The target is a bacterial cupin type-2 domain-containing protein: MEHFTIATVAEESPDFRRVLWTGQHLQLVIMTIPPGSEIGEEVHPDHDQILTFVSGVGEATVAGEKKKIEQGDLVVVPAGTRHNFVNVGPNPLVLYTVYGPPEHPPGTRHRTKAEADSAEHADR

The starting binder is a nanobody of 115 residues: QVQLQESGGGLVQAGGSLRLSCAVSGIKFSDLHMYWYRQAPGKQRELVAIISTIEIKNYADSAKGRFTISRDNTKNTVYLQMDNLKPEDTAVYYCNAKRNGVKYWGQGTQVTVSS

This is the structural model for those sequences.
């Protein structure tokens, strides 16, 4: 059984992105976005993504529509949809997210957004 | 060319008020998340206030209840109203904007609060 106290695991992570589990069809990832930072605008042409926010305050942009994101909110991003999530609060924006199918190599860890951006360009 | 220009700093007695402005040019202001940071001598730069593109407003604990961030998209300007100023608020205040992973910084404006 793969079992996570997911809110606690996500809150305690020092990493911008960390892959927790990779299956054949789904991938579980946690992210911590520092104040003044963002996930970054992107499109995943072949992956759906569900994001669940644990803590912090964000602004989501999905297909040009903008919305405030708070603790407990869930956002669905279908494949091919332009999106971004910006931390607009004074505390870390913490989330866990599921990709379908897997997006990142198993065991991926990016300590900073700069590391994540470098990896994104290499994977494209 | 993107430019951020702060103004409104100065010397003020404790308990007083100042209003900072940051005028932005060379970029679509309505797309920008706007931030105020400050840096006291010998200290790290710290976040003070945030206002998002849809006017979500947030403050550092040190600023809550005393500072108010606002924006006027018709004037391409973000403001920081600072009330009940304390000597601890003495710092250079920086305007910061972010769009699509690119950060833009102003040159800073000095705020000095005398006891």
């Amino acid at each position: 059984m793969e079992h996570f106290t997911i809110a606690t695991v996500a809150e305690e992570s020092p990493d911008f992105r960390r892959v927790l589990w990779t299956g054949q069809h789904l991938q579980l990832v946690i992210m911590t976005i520092p104040p003044g930072s963002e996930i970054g605008e992107e499109v995943h042409p072949d992956h759906d993504q569900i994001l669940t926010f644990v803590s912090g305050v964000g602004e989501a942009t999905v297909a040009g529509e903008k919305k405030k994101i708070e603790q407990g909110d869930l956002v669905v991003v279908p494949a091919g949809t332009r999106h971004n999530f910006v931390n607009v609060g004074p505390n870390p924006l913490v989330l866990y997210t599921v990709y379908g199918p897997p997006e990142h190599p198993p065991g991926t860890r990016h300590r900073t957004k700069a590391e994540a951006d470098s990896a994104e360009h290499a994977d494209r | 060319q993107v430019q951020l220009q702060e103004s409104g700093g100065g010397l003020v007695q404790a308990g007083g008020s100042l209003r900072l402005s940051c005028a932005v040019s060379g970029i679509k202001f309505s797309d920008l998340h706007m931030y105020w940071y400050r840096q006291a001598p010998g200290k790290q730069r710290e976040l003070v206030a945030i206002i998002s593109t849809i006017e979500i407003k947030n403050y550092a604990d040190s600023a809550k209840g005393r500072f108010t961030i606002s924006r006027d998209n018709t004037k391409n300007t973000v403001y920081l109203q600072m009330d009940n100023l304390k000597p601890e608020d003495t710092a250079v205040y920086y305007c910061n904007a972010k769009r699509n992973g690119v950060k833009y910084w102003g040159q800073g404006t000095q705020v000095t609060v005398s006891s």

The site combines target strand residues, including Glu59, Lys66 to Lys68 and Val86, with loops at Gly36 to Glu38 and Val88 to Pro90. The binder's CDR2 gathers around target Glu59 and lies against the Val88 loop, CDR1 meets target Gly36, Glu59 and Val86, and CDR3 reaches target Gly36 and Glu38. Numbering runs sequentially along each chain and follows no antibody scheme.

Every structure and binding outcome here is computed, and none is measured. Each candidate is built from the working design, the best so far, and compared with it.

The first candidate changes the binder by T53F, and predicted binding suffers. In CDR2, binder Thr53 hydrogen-bonds to target Glu59 and Lys66. Phenylalanine puts a bulky ring with no hydroxyl beside these charged residues, which may be why no reliable bound arrangement is found. Thr53 stays.

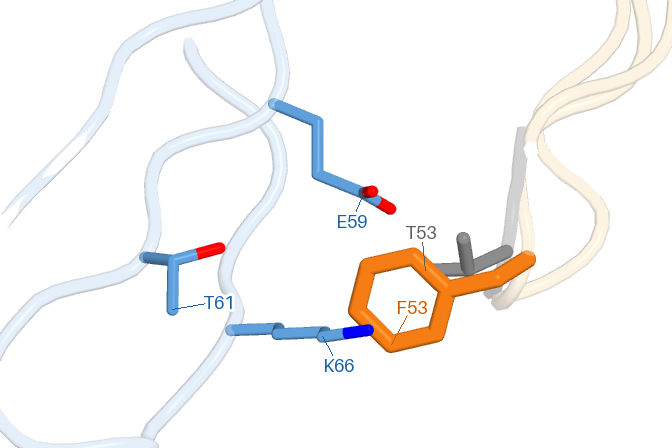
T53F is laid onto the earlier design's pose, with the old side chain in gray, the new one in orange and target Glu59, Thr61 and Lys66 in blue. Only one of the repeated predictions is pictured each time, with dashes for its possible hydrogen bonds; a bond that most other predictions lack is treated as absent in the text.

Following G101P, the binder is expected to hold the target less tightly. Gly101, in its CDR3, makes a backbone hydrogen bond to target Glu38. Proline has no backbone NH and restricts the shape of a loop, and either property could disrupt that bond. The candidate cannot be placed with confidence and is dropped.

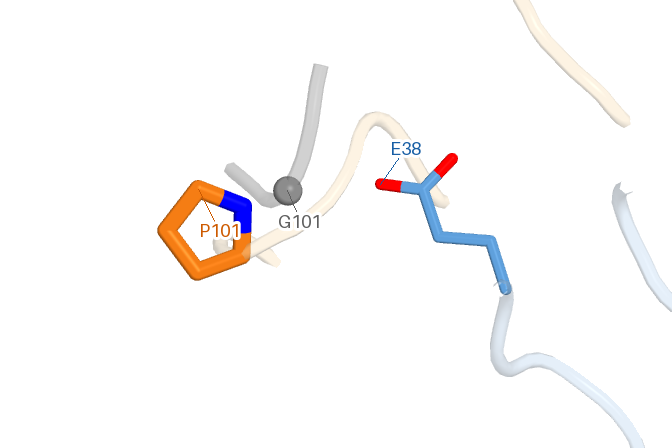
G101P is shown with target Glu38.

As for I56F, the candidate ends up binding worse in the prediction. Ile56 of CDR2 rests against target Glu59, Lys68 and Val88. The swap keeps the position hydrophobic, so the likelier problem is the size and flat shape of the ring, although the new complex is too uncertain to confirm this. Ile56 is kept.

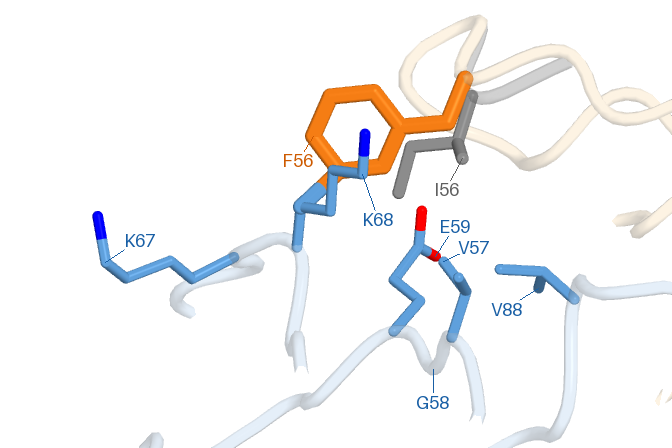
I56F is shown among target Val57, Gly58, Glu59, Lys67, Lys68 and Val88.

The Y59L swap is about neutral for predicted binding. Binder Tyr59, in CDR2, only grazes target Pro90, and leucine does the same. With so little contact there seems to be little to gain or lose, and the working design keeps its tyrosine.

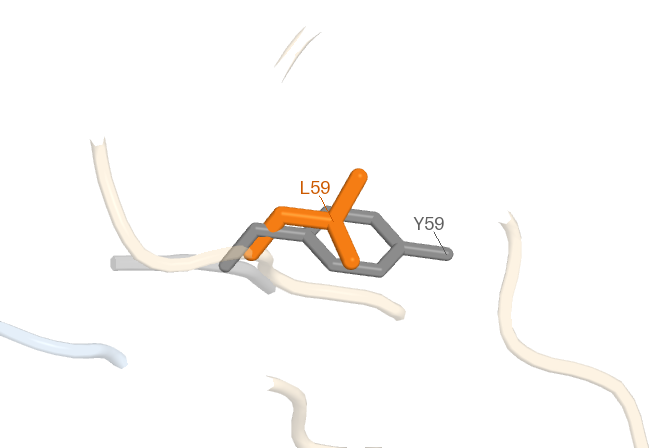
Y59L is shown with no target residue close enough to draw.

Relative to the working design, S52H weakens the modelled association. Ser52 of CDR2 hydrogen-bonds to target Glu59 while sitting against target Val88. Histidine can also form hydrogen bonds, but its ring probably needs more room than this spot offers. No dependable pose emerges, and the serine remains.

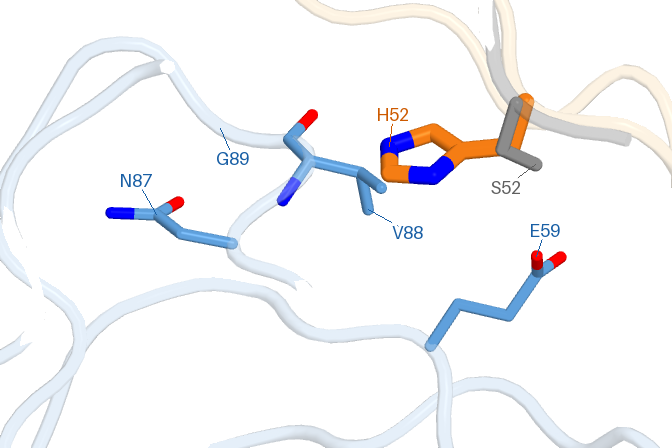
S52H is laid onto the earlier design's pose beside target Glu59, Asn87, Val88 and Gly89.

In a word, the prediction for N58E+K103N is better. In CDR2, Asn58 hydrogen-bonds to the backbone of target Val88 and lies against Gly89 and Pro90. Glu58 gives up that bond, keeps the other contacts and extends to target Val57. In CDR3, Lys103 only brushes target Gly36, and Asn103 has no lasting contact at this stage.

The longer reach of glutamate may help, as may a more negative binder facing a site with several lysines, but neither swap can be credited alone. Both enter the working design.

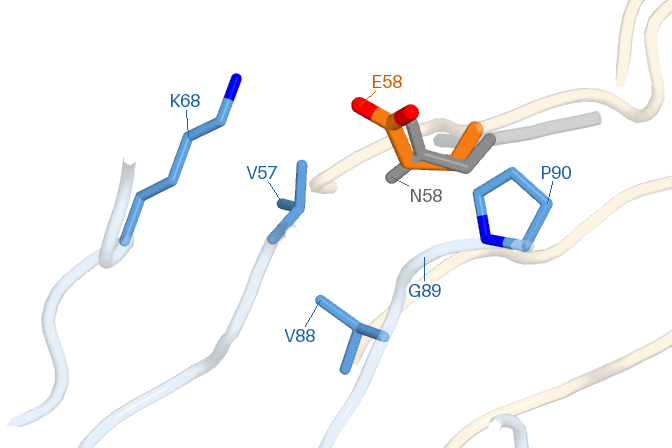
N58E is shown with target Val57, Lys68, Val88, Gly89 and Pro90.

The binder is next changed by Y35S+I54F, and what follows is a large loss of predicted binding. Tyr35 of CDR1 leans on target Gly36. Ile54 of CDR2 bonds through its backbone to target Glu59 and fits against Glu59, Lys66 and Lys67. Serine may leave a gap while phenylalanine crowds the strand, but the candidate has no trustworthy pose and the effects cannot be separated. Neither swap is kept.

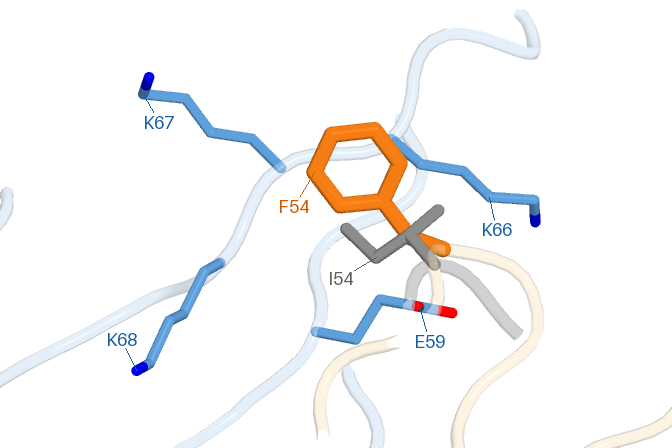
I54F is shown with target Glu59, Lys66, Lys67 and Lys68.

Following E55G, the binder is expected to hold the target about as tightly as before. Although position 55 lies in CDR2 between interface residues, neither glutamate nor glycine there makes a persistent contact with the target. Belonging to a binding loop does not mean that a residue takes part in binding. Glu55 stays.

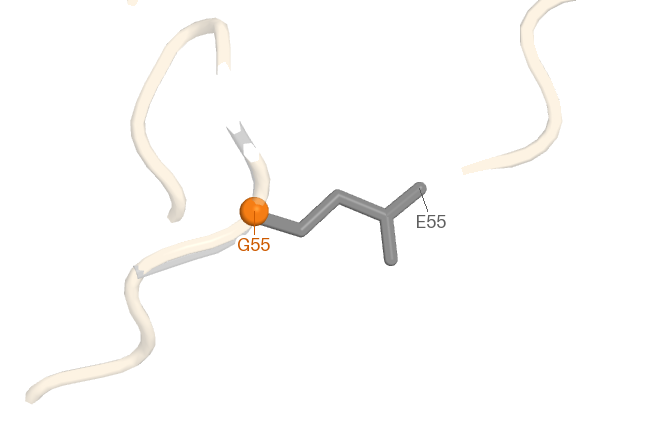
E55G is shown with no target residue near enough to include.

With I50Y, the candidate ends up far worse in computed binding. Ile50 of CDR2 lies against target Val88 and Gly89, a surface suited to a compact aliphatic side chain. Tyrosine is longer and ends in a polar group, so it may push that loop away. The binder no longer settles into a credible position, and the swap is discarded.

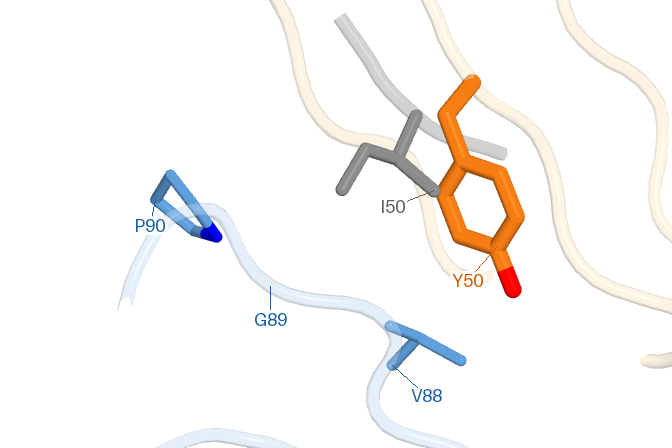
I50Y is shown with target Val88, Gly89 and Pro90.

The K98L swap greatly helps predicted binding. In the working design, Lys98 of CDR3 rests on target Gly36, whereas leucine rests on Ser37. Contacts also appear elsewhere: binder Tyr35 hydrogen-bonds to the backbone of target Asn87, binder Ile50 reaches target Pro90, and binder Glu58 forms a salt bridge with target Lys68.

Replacing a long, charged side chain with a shorter, nonpolar one seems to let the whole binding face seat more closely, so it pays to look beyond the swapped residue. Leu98 joins the working design.

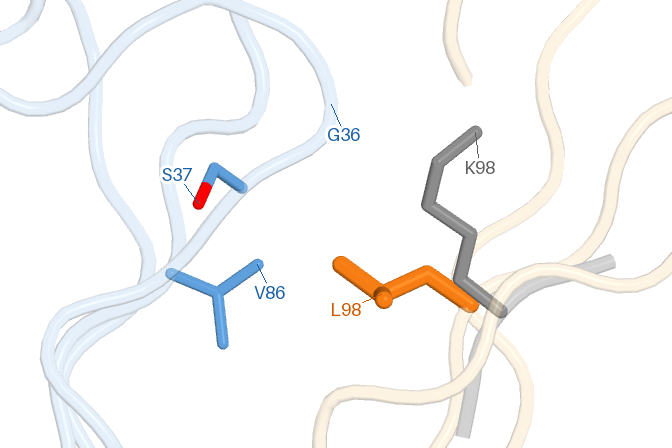
K98L is shown with target Gly36, Ser37 and Val86.

Compared with this working design, N100I weakens the predicted association. Asn100 of CDR3 has only a glancing contact with target Glu38, and so does isoleucine. The contacts do not explain the loss, and the asparagine is retained.

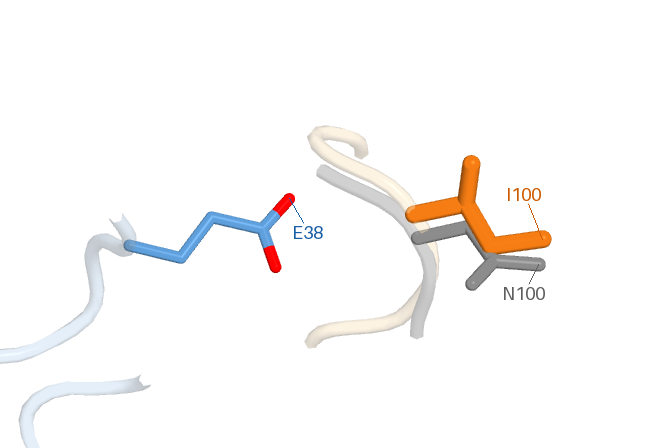
N100I is shown with target Glu38.

Summed up in a word, the computed outcome of Y35L is worse. Binder Tyr35 lies against target Gly36 and bonds to the Asn87 backbone, while leucine scarcely reaches Gly36 and loses the bond. Binder Glu58 picks up contact with target Val88 but loses its salt bridge to Lys68. Binder Ile50 and Leu98 also part from target Pro90 and Ser37, respectively. The tyrosine's length and hydroxyl appear to steady the wider interface, and it stays.

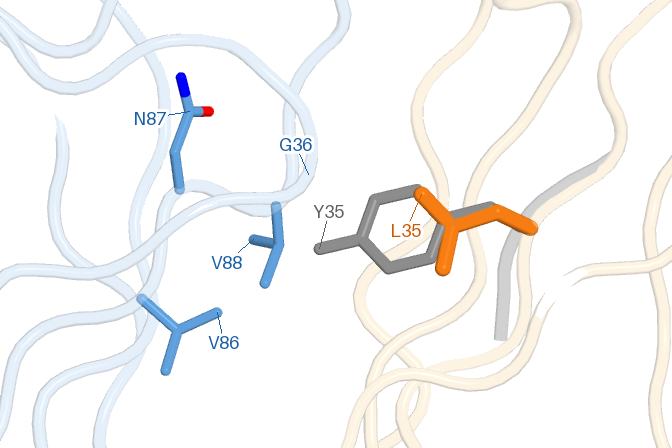
Y35L is shown with target Gly36, Val86, Asn87 and Val88.

Changing the binder by I54F+L98S brings a steep fall in predicted binding. The pair alters both the fit of binder Ile54 against target Glu59, Lys66 and Lys67 and that of binder Leu98 against target Ser37, and no convincing complex results. Both candidates containing I54F fare far worse, which casts suspicion on the ring, but each also replaces a larger contact residue with serine. The working design is unchanged.

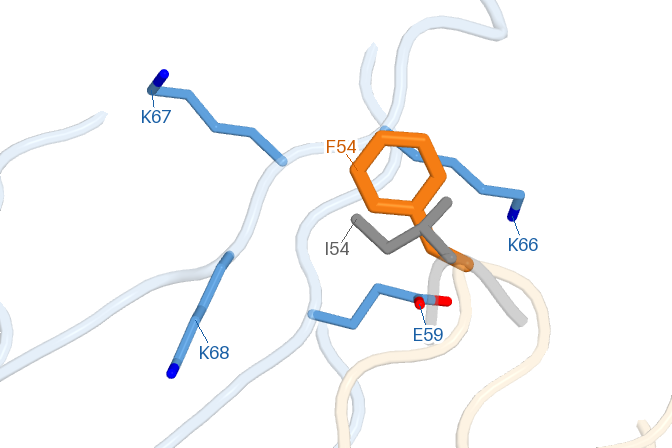
I54F is drawn beside target Glu59, Lys66, Lys67 and Lys68.

After H33N, the binder is predicted to grip the target less tightly. In the working design, His33 of CDR1 hydrogen-bonds to target Glu59 and presses against Glu59, Val86 and Val88. Asparagine only skims these residues. Polarity alone is apparently not enough without the reach and surface of the ring, so His33 is kept.

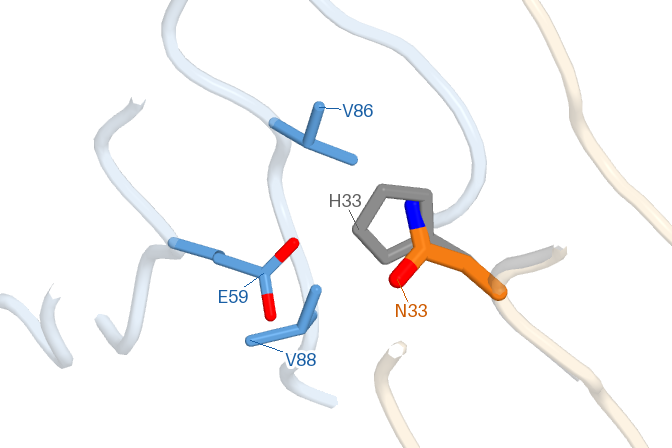
H33N is shown with target Glu59, Val86 and Val88.

As for G101S, the candidate ends up binding better in the model. Ser101 preserves the backbone hydrogen bond from CDR3 to target Glu38, and its side chain adds hydrogen bonds to target Glu38 and Lys113, a helix residue. A hydroxyl can both donate and accept, which suits a place between a carboxylate and an ammonium group. Ser101 is carried forward.

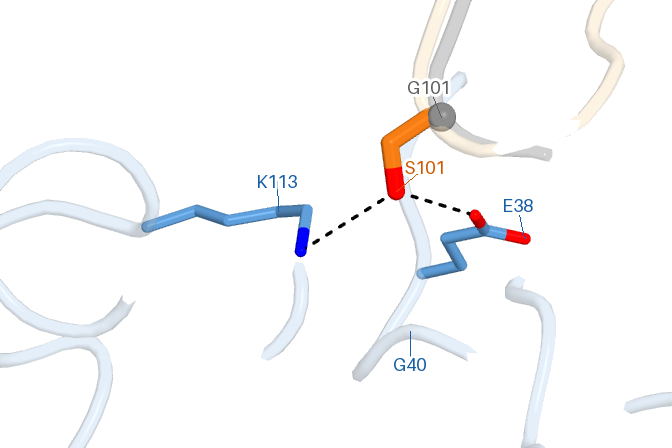
G101S is shown with target Glu38, Gly40 and Lys113.

The S101A swap hurts predicted binding. Binder Ala101 keeps the backbone bond and touches target Glu38, but the side-chain bonds to Glu38 and Lys113 disappear. Because alanine is serine without the hydroxyl, this comparison supports the idea that the hydroxyl supplies the advantage. Ser101 stays.

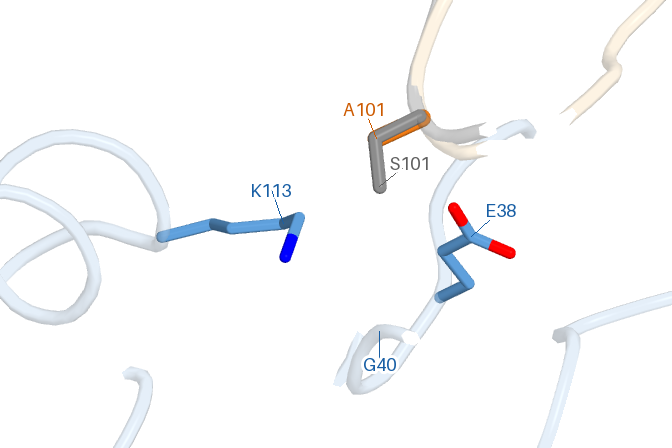
S101A is shown with target Glu38, Gly40 and Lys113.

The best design overall carries N58E+K98L+G101S+K103N. It is predicted to bind far better than the starting nanobody, and its interface is modelled with confidence.

Its sequence is: QVQLQESGGGLVQAGGSLRLSCAVSGIKFSDLHMYWYRQAPGKQRELVAIISTIEIKEYADSAKGRFTISRDNTKNTVYLQMDNLKPEDTAVYYCNALRNSVNYWGQGTQVTVSS

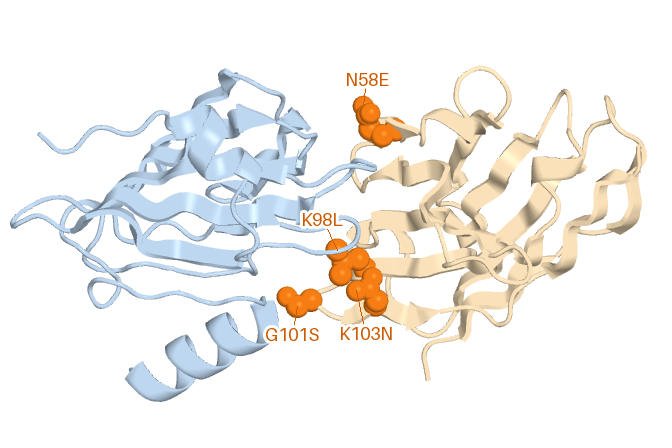
The whole final complex is shown with the target in pale blue, the binder in pale orange and the side chains that differ from the start as orange spheres.

Against this target, the predictions favor a binder that surrounds target Glu59 with hydrogen bonds, supplied by the His33 ring, the small polar side chains of Ser52 and Thr53, and the Ile54 backbone. Next to these they favor aliphatic packing, with binder Ile50 and Ile56 on target Val88, binder Ile54 along target Lys66 and Lys67, and framework Leu47 on target Pro90. Binder Tyr35 supplies the reach to bond to the target's Asn87 backbone.

In CDR3, the predictions favor nonpolar leucine over lysine at position 98, against target Ser37, and a small hydroxyl at 101, between target Glu38 and Lys113. In the final complex, binder Glu58 pairs with target Lys68 and binder Asn103 bonds to the target's Gly36 backbone, though their separate contributions are untested. The swaps at binder positions 55 and 59 make little difference.

The predictions argue against bulky rings at binder positions 50, 52, 53 and 56, and less certainly at 54. They also disfavor shorter side chains at 33 and 35, isoleucine at 100, and proline or the loss of the hydroxyl at 101.